A lone tryptophan sits in a loop at one end of this site, near a partly hydrophobic helix and the open edge of a β-sheet. The target is a Roadblock/LAMTOR2 domain-containing protein from a Planctomycetota bacterium. Every structure and outcome here is a model's prediction, untested by experiment.

Target sequence: MIDILQALNQAPGIKGSMIVTEDGLVVQEDLGPTLDKETVSALSANIIMTTKRMISKLGWKTFKRYILSAAYGRIVLHDLNGPFLVVVTDMNIKVDQILIEIASAAKKFQKKKQISG

Starting 69-residue minibinder: ESAYKRFVRRYPKVFVELFRGDPGEGDDPDLLLVFDLRTNRAEVIGESTPENPKSREDFEAIKQRYLNQ

The predicted pose of the binder on its target:
Amino acid sequence: MIDILQALNQAPGIKGSMIVTEDGLVVQEDLGPTLDKETVSALSANIIMTTKRMISKLGWKTFKRYILSAAYGRIVLHDLNGPFLVVVTDMNIKVDQILIEIASAAKKFQKKKQISG
Amino acid sequence: ESAYKRFVRRYPKVFVELFRGDPGEGDDPDLLLVFDLRTNRAEVIGESTPENPKSREDFEAIKQRYLNQ
């Protein structure tokens, strides 16, 4: 699993990545020294839980992917059917390229779960 | 004080684009929220529907209009 995060982080514009539960438990991380894992995990959990609550109240179907953006940068959350793949990226990189890389990594995680099952 | 609470004081708001479908070519968002981390409240500021479809470029324009208020 860590090898998938390490490979993902090689793509241009990706600053770090982690696997986190929707309530903020860090399963694995490769964020490097410049990113605070407690902050990234807590932000991710807060966004996921509050968004799911709001969507449920509105009667909408759930969403698989989230893109967070603000002055500090961009964070992509990809649902792994329970935990989330969290990827911190530059704002300057094309979103479509980054989403392709993240989807590839997410597929690899789901493959590994099927092999163990 | 936790690092997260310090972060929220510095960066209280975040845009959140949401995607319903599986990964594929030309991923456009389906929903755009603005999220206030201080209150845990979110506001829908953009939505793509079959009746009023929106591209990524449309959602970027919505973000810019929000920021210019």

The binder's first strand pairs with that sheet edge, while its first helix lies against the target helix. Each swap is made in the working design, the best binder so far.

Consider K to L at position 13 and L to R at position 37, where the lysine grazes target A70 and the leucine rests on target L43. Predicted binding worsens. R37 still reaches L43, but binder Y4 loses its hydrogen bond to target N46 and some packing. A charge on this apolar patch may be responsible, though the swaps aren't separated.

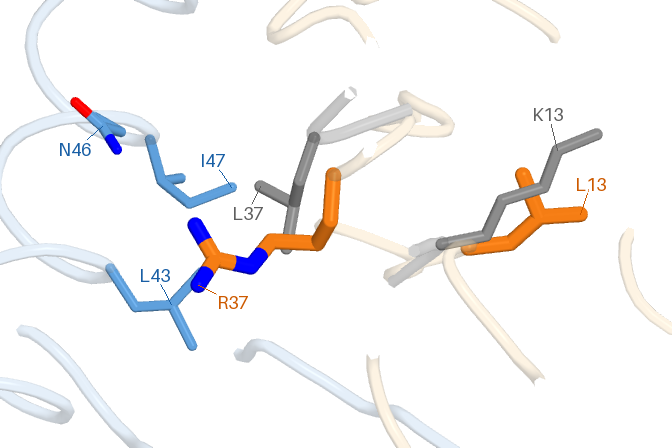
L to R at position 37 and K to L at position 13, with target L43, N46 and I47; old side chains are gray, new ones orange and target residues blue. In every panel, a dashed line is a polar contact in that particular model; the text counts only contacts that most of the models share.

Binder L18 lies against target T51, F63 and Y66, and binder D27 forms a salt bridge with target R65. A design with L to I at position 18 and D to T at position 27 is a weaker predicted hit. The isoleucine adds target I55 and W60, and the threonine moves to target D96 and L99, perhaps too little to repay the lost bridge.

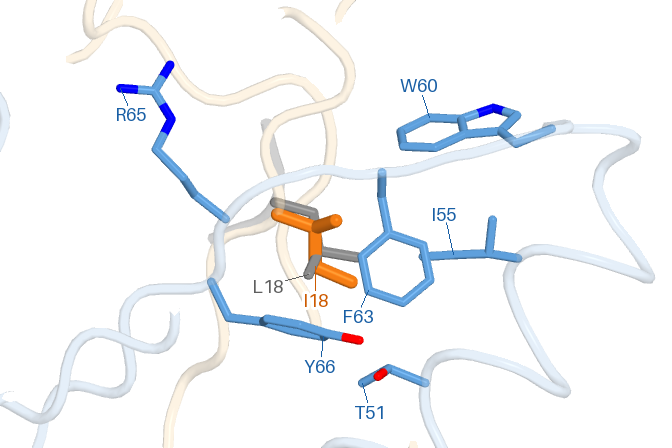
L to I at position 18, among target T51, I55, W60, F63 and Y66.

If you swap D to V at position 30 and E to Y at position 47, where the acids skim target F63 and W60 respectively, predicted binding stays put. Both new side chains settle onto those rings without evident benefit, and the starting binder remains the working design.

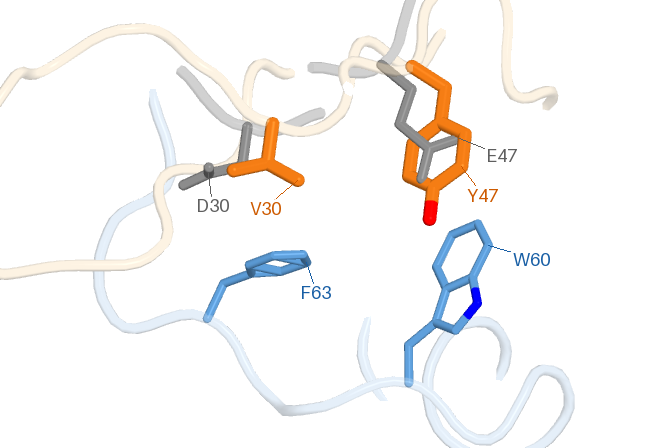
D to V at position 30 and E to Y at position 47, with target W60 and F63.

Binder Y4 covers target T39, A42 and L43 and hydrogen-bonds to N46. Consider Y to N at position 4, which is predicted to worsen binding. Asparagine makes no lasting contact, and binder F7 leaves target T39 and L43, suggesting that the tyrosine seats this helix.

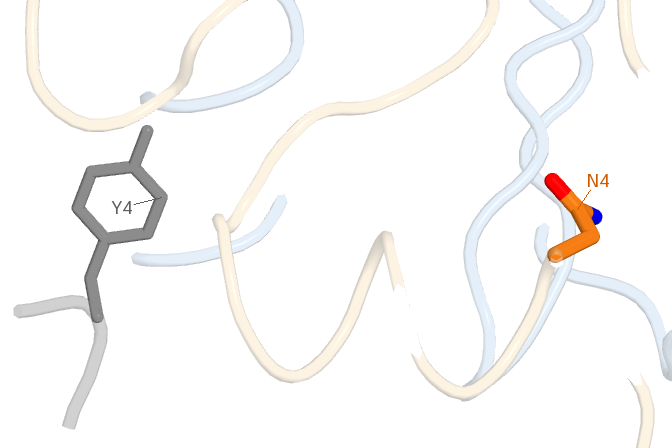
Y to N at position 4, with the old binder laid onto the new pose.

Binder F19 leans on target R65 and I67, with backbone hydrogen bonds to K64 and R65. The design with F to L at position 19 is a stronger predicted hit and becomes the working design. Leucine keeps the packing and the bond to R65, while binder G26 gains a backbone bond to that arginine and binder D30 meets target F63. The smaller side chain may let the neighbouring loop settle.

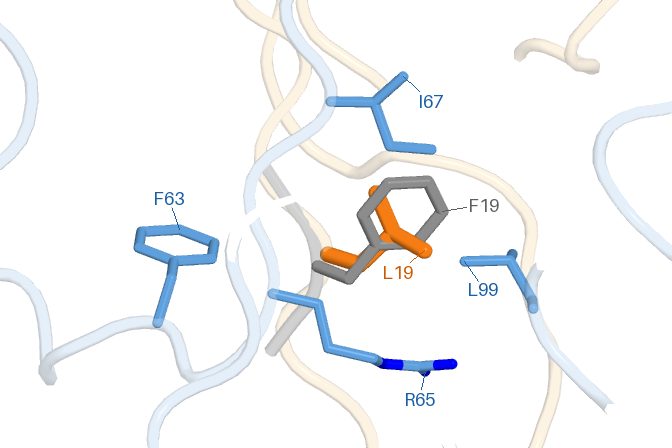
F to L at position 19, with target F63, R65, I67 and L99.

Binder A3 brushes target D36 and T39, binder F7 contacts target T39, L43 and Y72, and binder V14 touches target L68. If you swap A to G at position 3, F to Y at position 7 and V to I at position 14, modelled binding holds level, so none is kept. The tyrosine hydrogen-bonds to the backbone of target A71 and the isoleucine packs more widely, but glycine may offset any gain by loosening the helix.

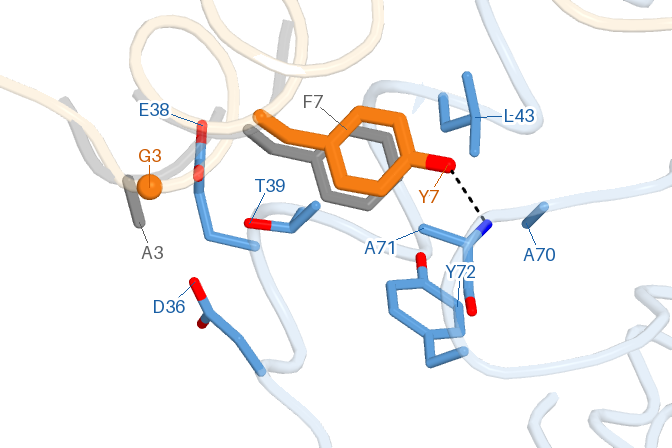
F to Y at position 7 and A to G at position 3, with target T39, A71 and Y72.

Consider Y to A at position 4, R to Q at position 20 and L to M at position 33, replacing the tyrosine on the target helix and residues touching target F63 and M54. Predicted binding weakens. Glutamine retains F63 and methionine shifts to target T51, while alanine reaches only target T39. The missing ring is the likeliest cause, given the asparagine result.

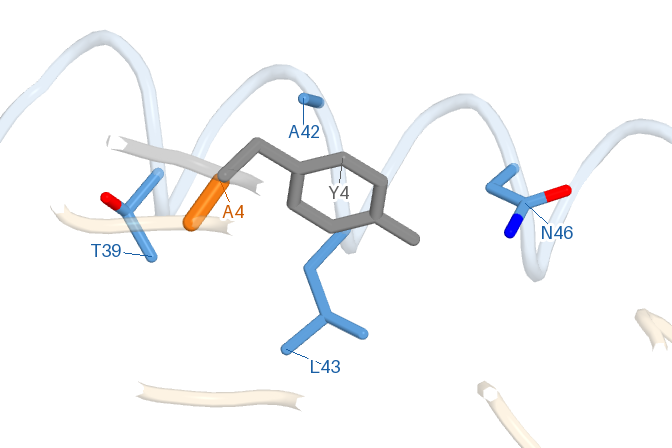
Y to A at position 4, with target T39, A42, L43 and N46.

A design with Y to L at position 4 and L to V at position 19, changing that same tyrosine and the leucine on target R65 and I67, is a weaker predicted hit. Valine preserves the strand contacts, but the new leucine touches only target A42. Hydrophobicity alone seems insufficient at position 4.

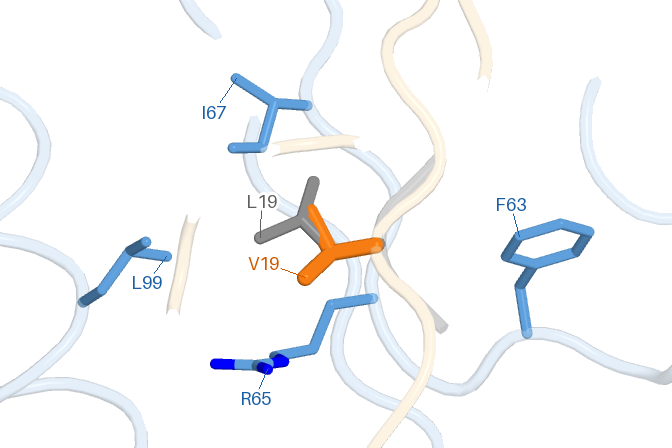
L to V at position 19, with target R65, I67 and L99.

Binder Y11 rests on target Y72, binder L19 pairs with target R65, and binder K63 hydrogen-bonds to target S69. If you swap Y to F at position 11, L to P at position 19 and K to Y at position 63, predicted binding falls sharply. Phenylalanine keeps Y72, and the new tyrosine moves to target M91. Proline, lacking an amide hydrogen, probably does most of the damage: its backbone bond to R65 disappears, as do those from binder G21 and D22.

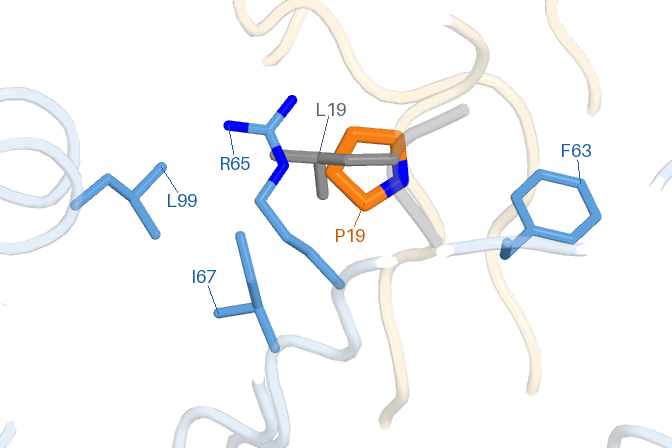
L to P at position 19, with target F63, R65 and I67.

Consider V to I at position 14 alone, where valine touches target L68. Predicted binding is essentially unchanged, although isoleucine adds target I47 and A70. The working design keeps valine.

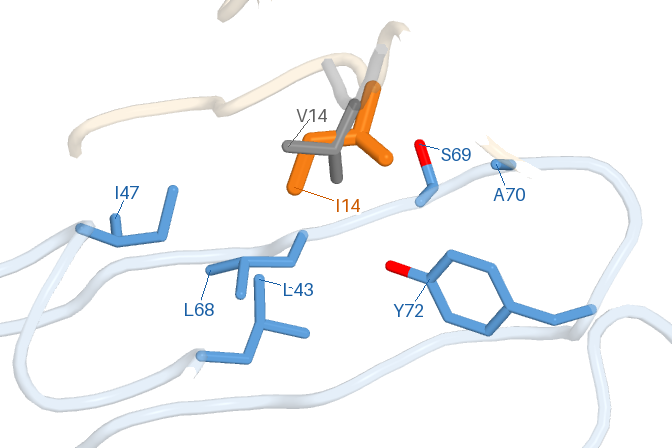
V to I at position 14, with target I47, L68 and A70.

Binder F7 sits on target T39, L43 and Y72, and binder V14 on target L68, while binder P29 has no stable partner. The design with F to Y at position 7, V to I at position 14 and P to R at position 29 is a stronger predicted hit, and all three carry forward. The new hydroxyl bonds to the backbone of target A71, isoleucine spreads over target L43, L68, S69 and A70, and arginine only grazes target W60 and F63. The hydrogen bond may help, but it also appeared in the neutral design with glycine, so keeping A3 or changing the binder's loop could matter too.

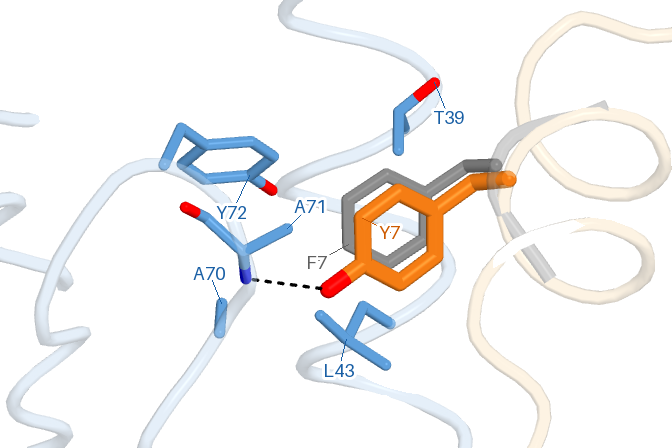
F to Y at position 7, with target T39, A71 and Y72.

If you swap back, I to V at position 14, at that broad contact around target L68, expected binding stays put. Valine touches only L68, so isoleucine's extra packing seems dispensable, though it remains in the working design.

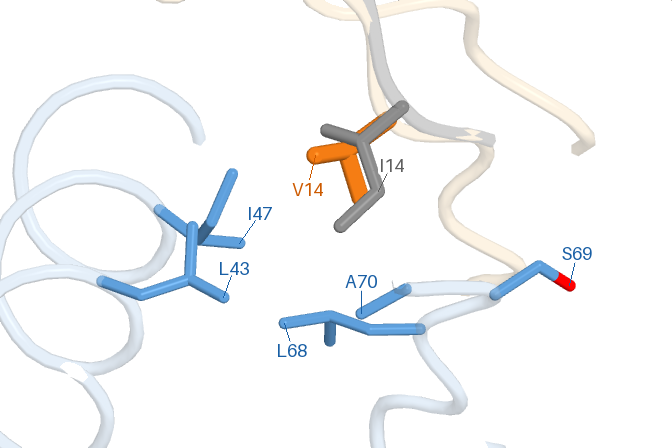
I to V at position 14, with target L43, L68, S69 and A70.

Consider A to S at position 3, on the fringe of target D36 and T39, which leaves predicted binding about the same and isn't kept. Serine hydrogen-bonds to target D36, E38 and T39, probably just replacing bonds to water.

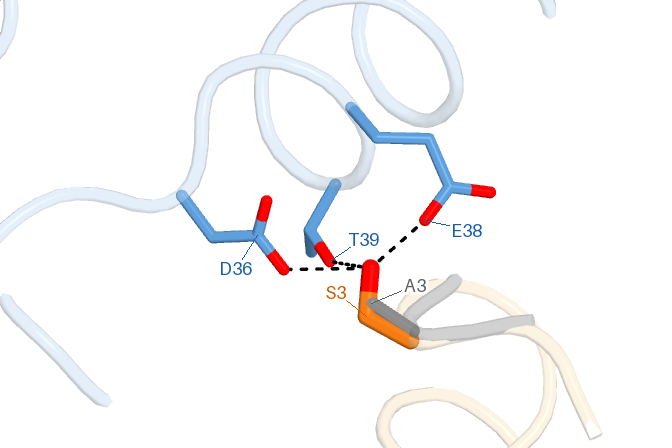
A to S at position 3, with target D36, E38 and T39.

Binder V16 contacts target I47 and L68, binder L19 contacts target R65, I67 and L99, and binder E60 forms a salt bridge with target R74. A design with V to Q at position 16, L to Q at position 19 and E to Q at position 60 is a far weaker predicted hit. Backbone pairing survives and binder Q16 hydrogen-bonds to target Y66, but the bridge and the packing on I47, I67 and L99 go. Burying polar amides along this seam is probably costly.

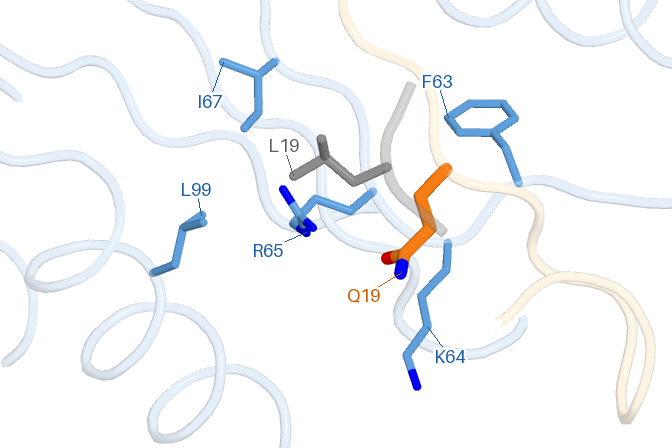
L to Q at position 19, with target K64, R65, I67 and L99.

Binder Y4 now engages target A42, L43 and N46, and binder Y11 lies on target A71. If you swap Y to W at position 4 and Y to A at position 11, computed binding drops steeply. Tryptophan covers the helix without the N46 hydrogen bond, alanine scarcely reaches A71, and binder Y7 loses its hold on A71 too. Either swap could be responsible.

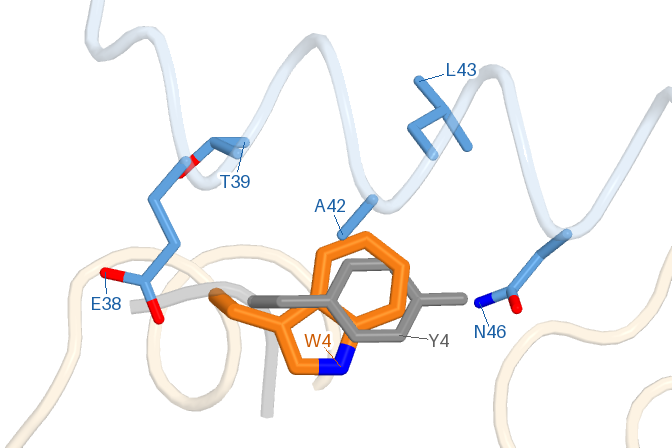
Y to W at position 4, with target T39, A42, L43 and N46.

Consider R to K at position 9 and N to R at position 52, where neither old residue holds a target contact. Predicted binding improves, and both swaps are kept. The new residues make no steady contact either. Elsewhere, binder D27 pairs with the backbone of target T62 and binder V44 meets target W60, while some packing on target M54 and I55 is lost. The contacts don't explain how these swaps help.

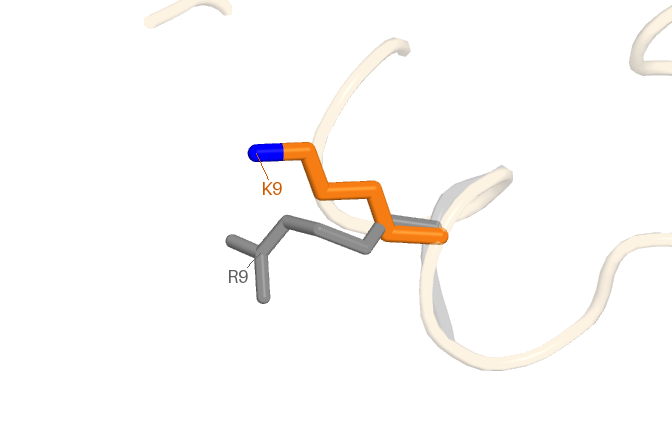
R to K at position 9, with no target residue close enough to draw.

That design is the best overall, predicted to bind far better than the start. It carries F to Y at position 7, R to K at 9, V to I at 14, F to L at 19, P to R at 29 and N to R at 52.

Final sequence: ESAYKRYVKRYPKIFVELLRGDPGEGDDRDLLLVFDLRTNRAEVIGESTPERPKSREDFEAIKQRYLNQ

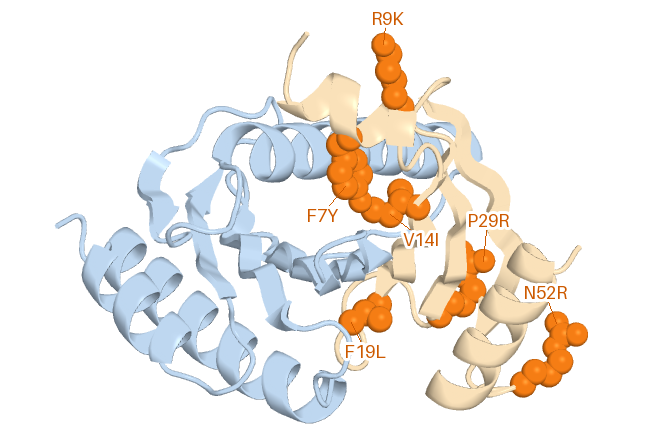
The final complex, with the target pale blue, the binder pale orange and side chains that differ from the start as orange spheres.

The predictions favor a binder whose backbone at positions 15, 17 and 19 pairs with target S69, I67 and R65. Along that strand they favor apolar side chains: valine at 16, leucine at 18, leucine over phenylalanine at 19, and either valine or isoleucine at 14. Tyrosine is preferred at binder position 4, where it both packs and bonds to target N46. The best design also has tyrosines at 7 and 11 around target A71, leucine at 37 on target L43, and acids at 27 and 60, though these were only varied alongside other swaps. The models argue against proline or glutamine in the pairing strand and against replacing binder Y4, and they give little reward for extra contacts at the rim alone.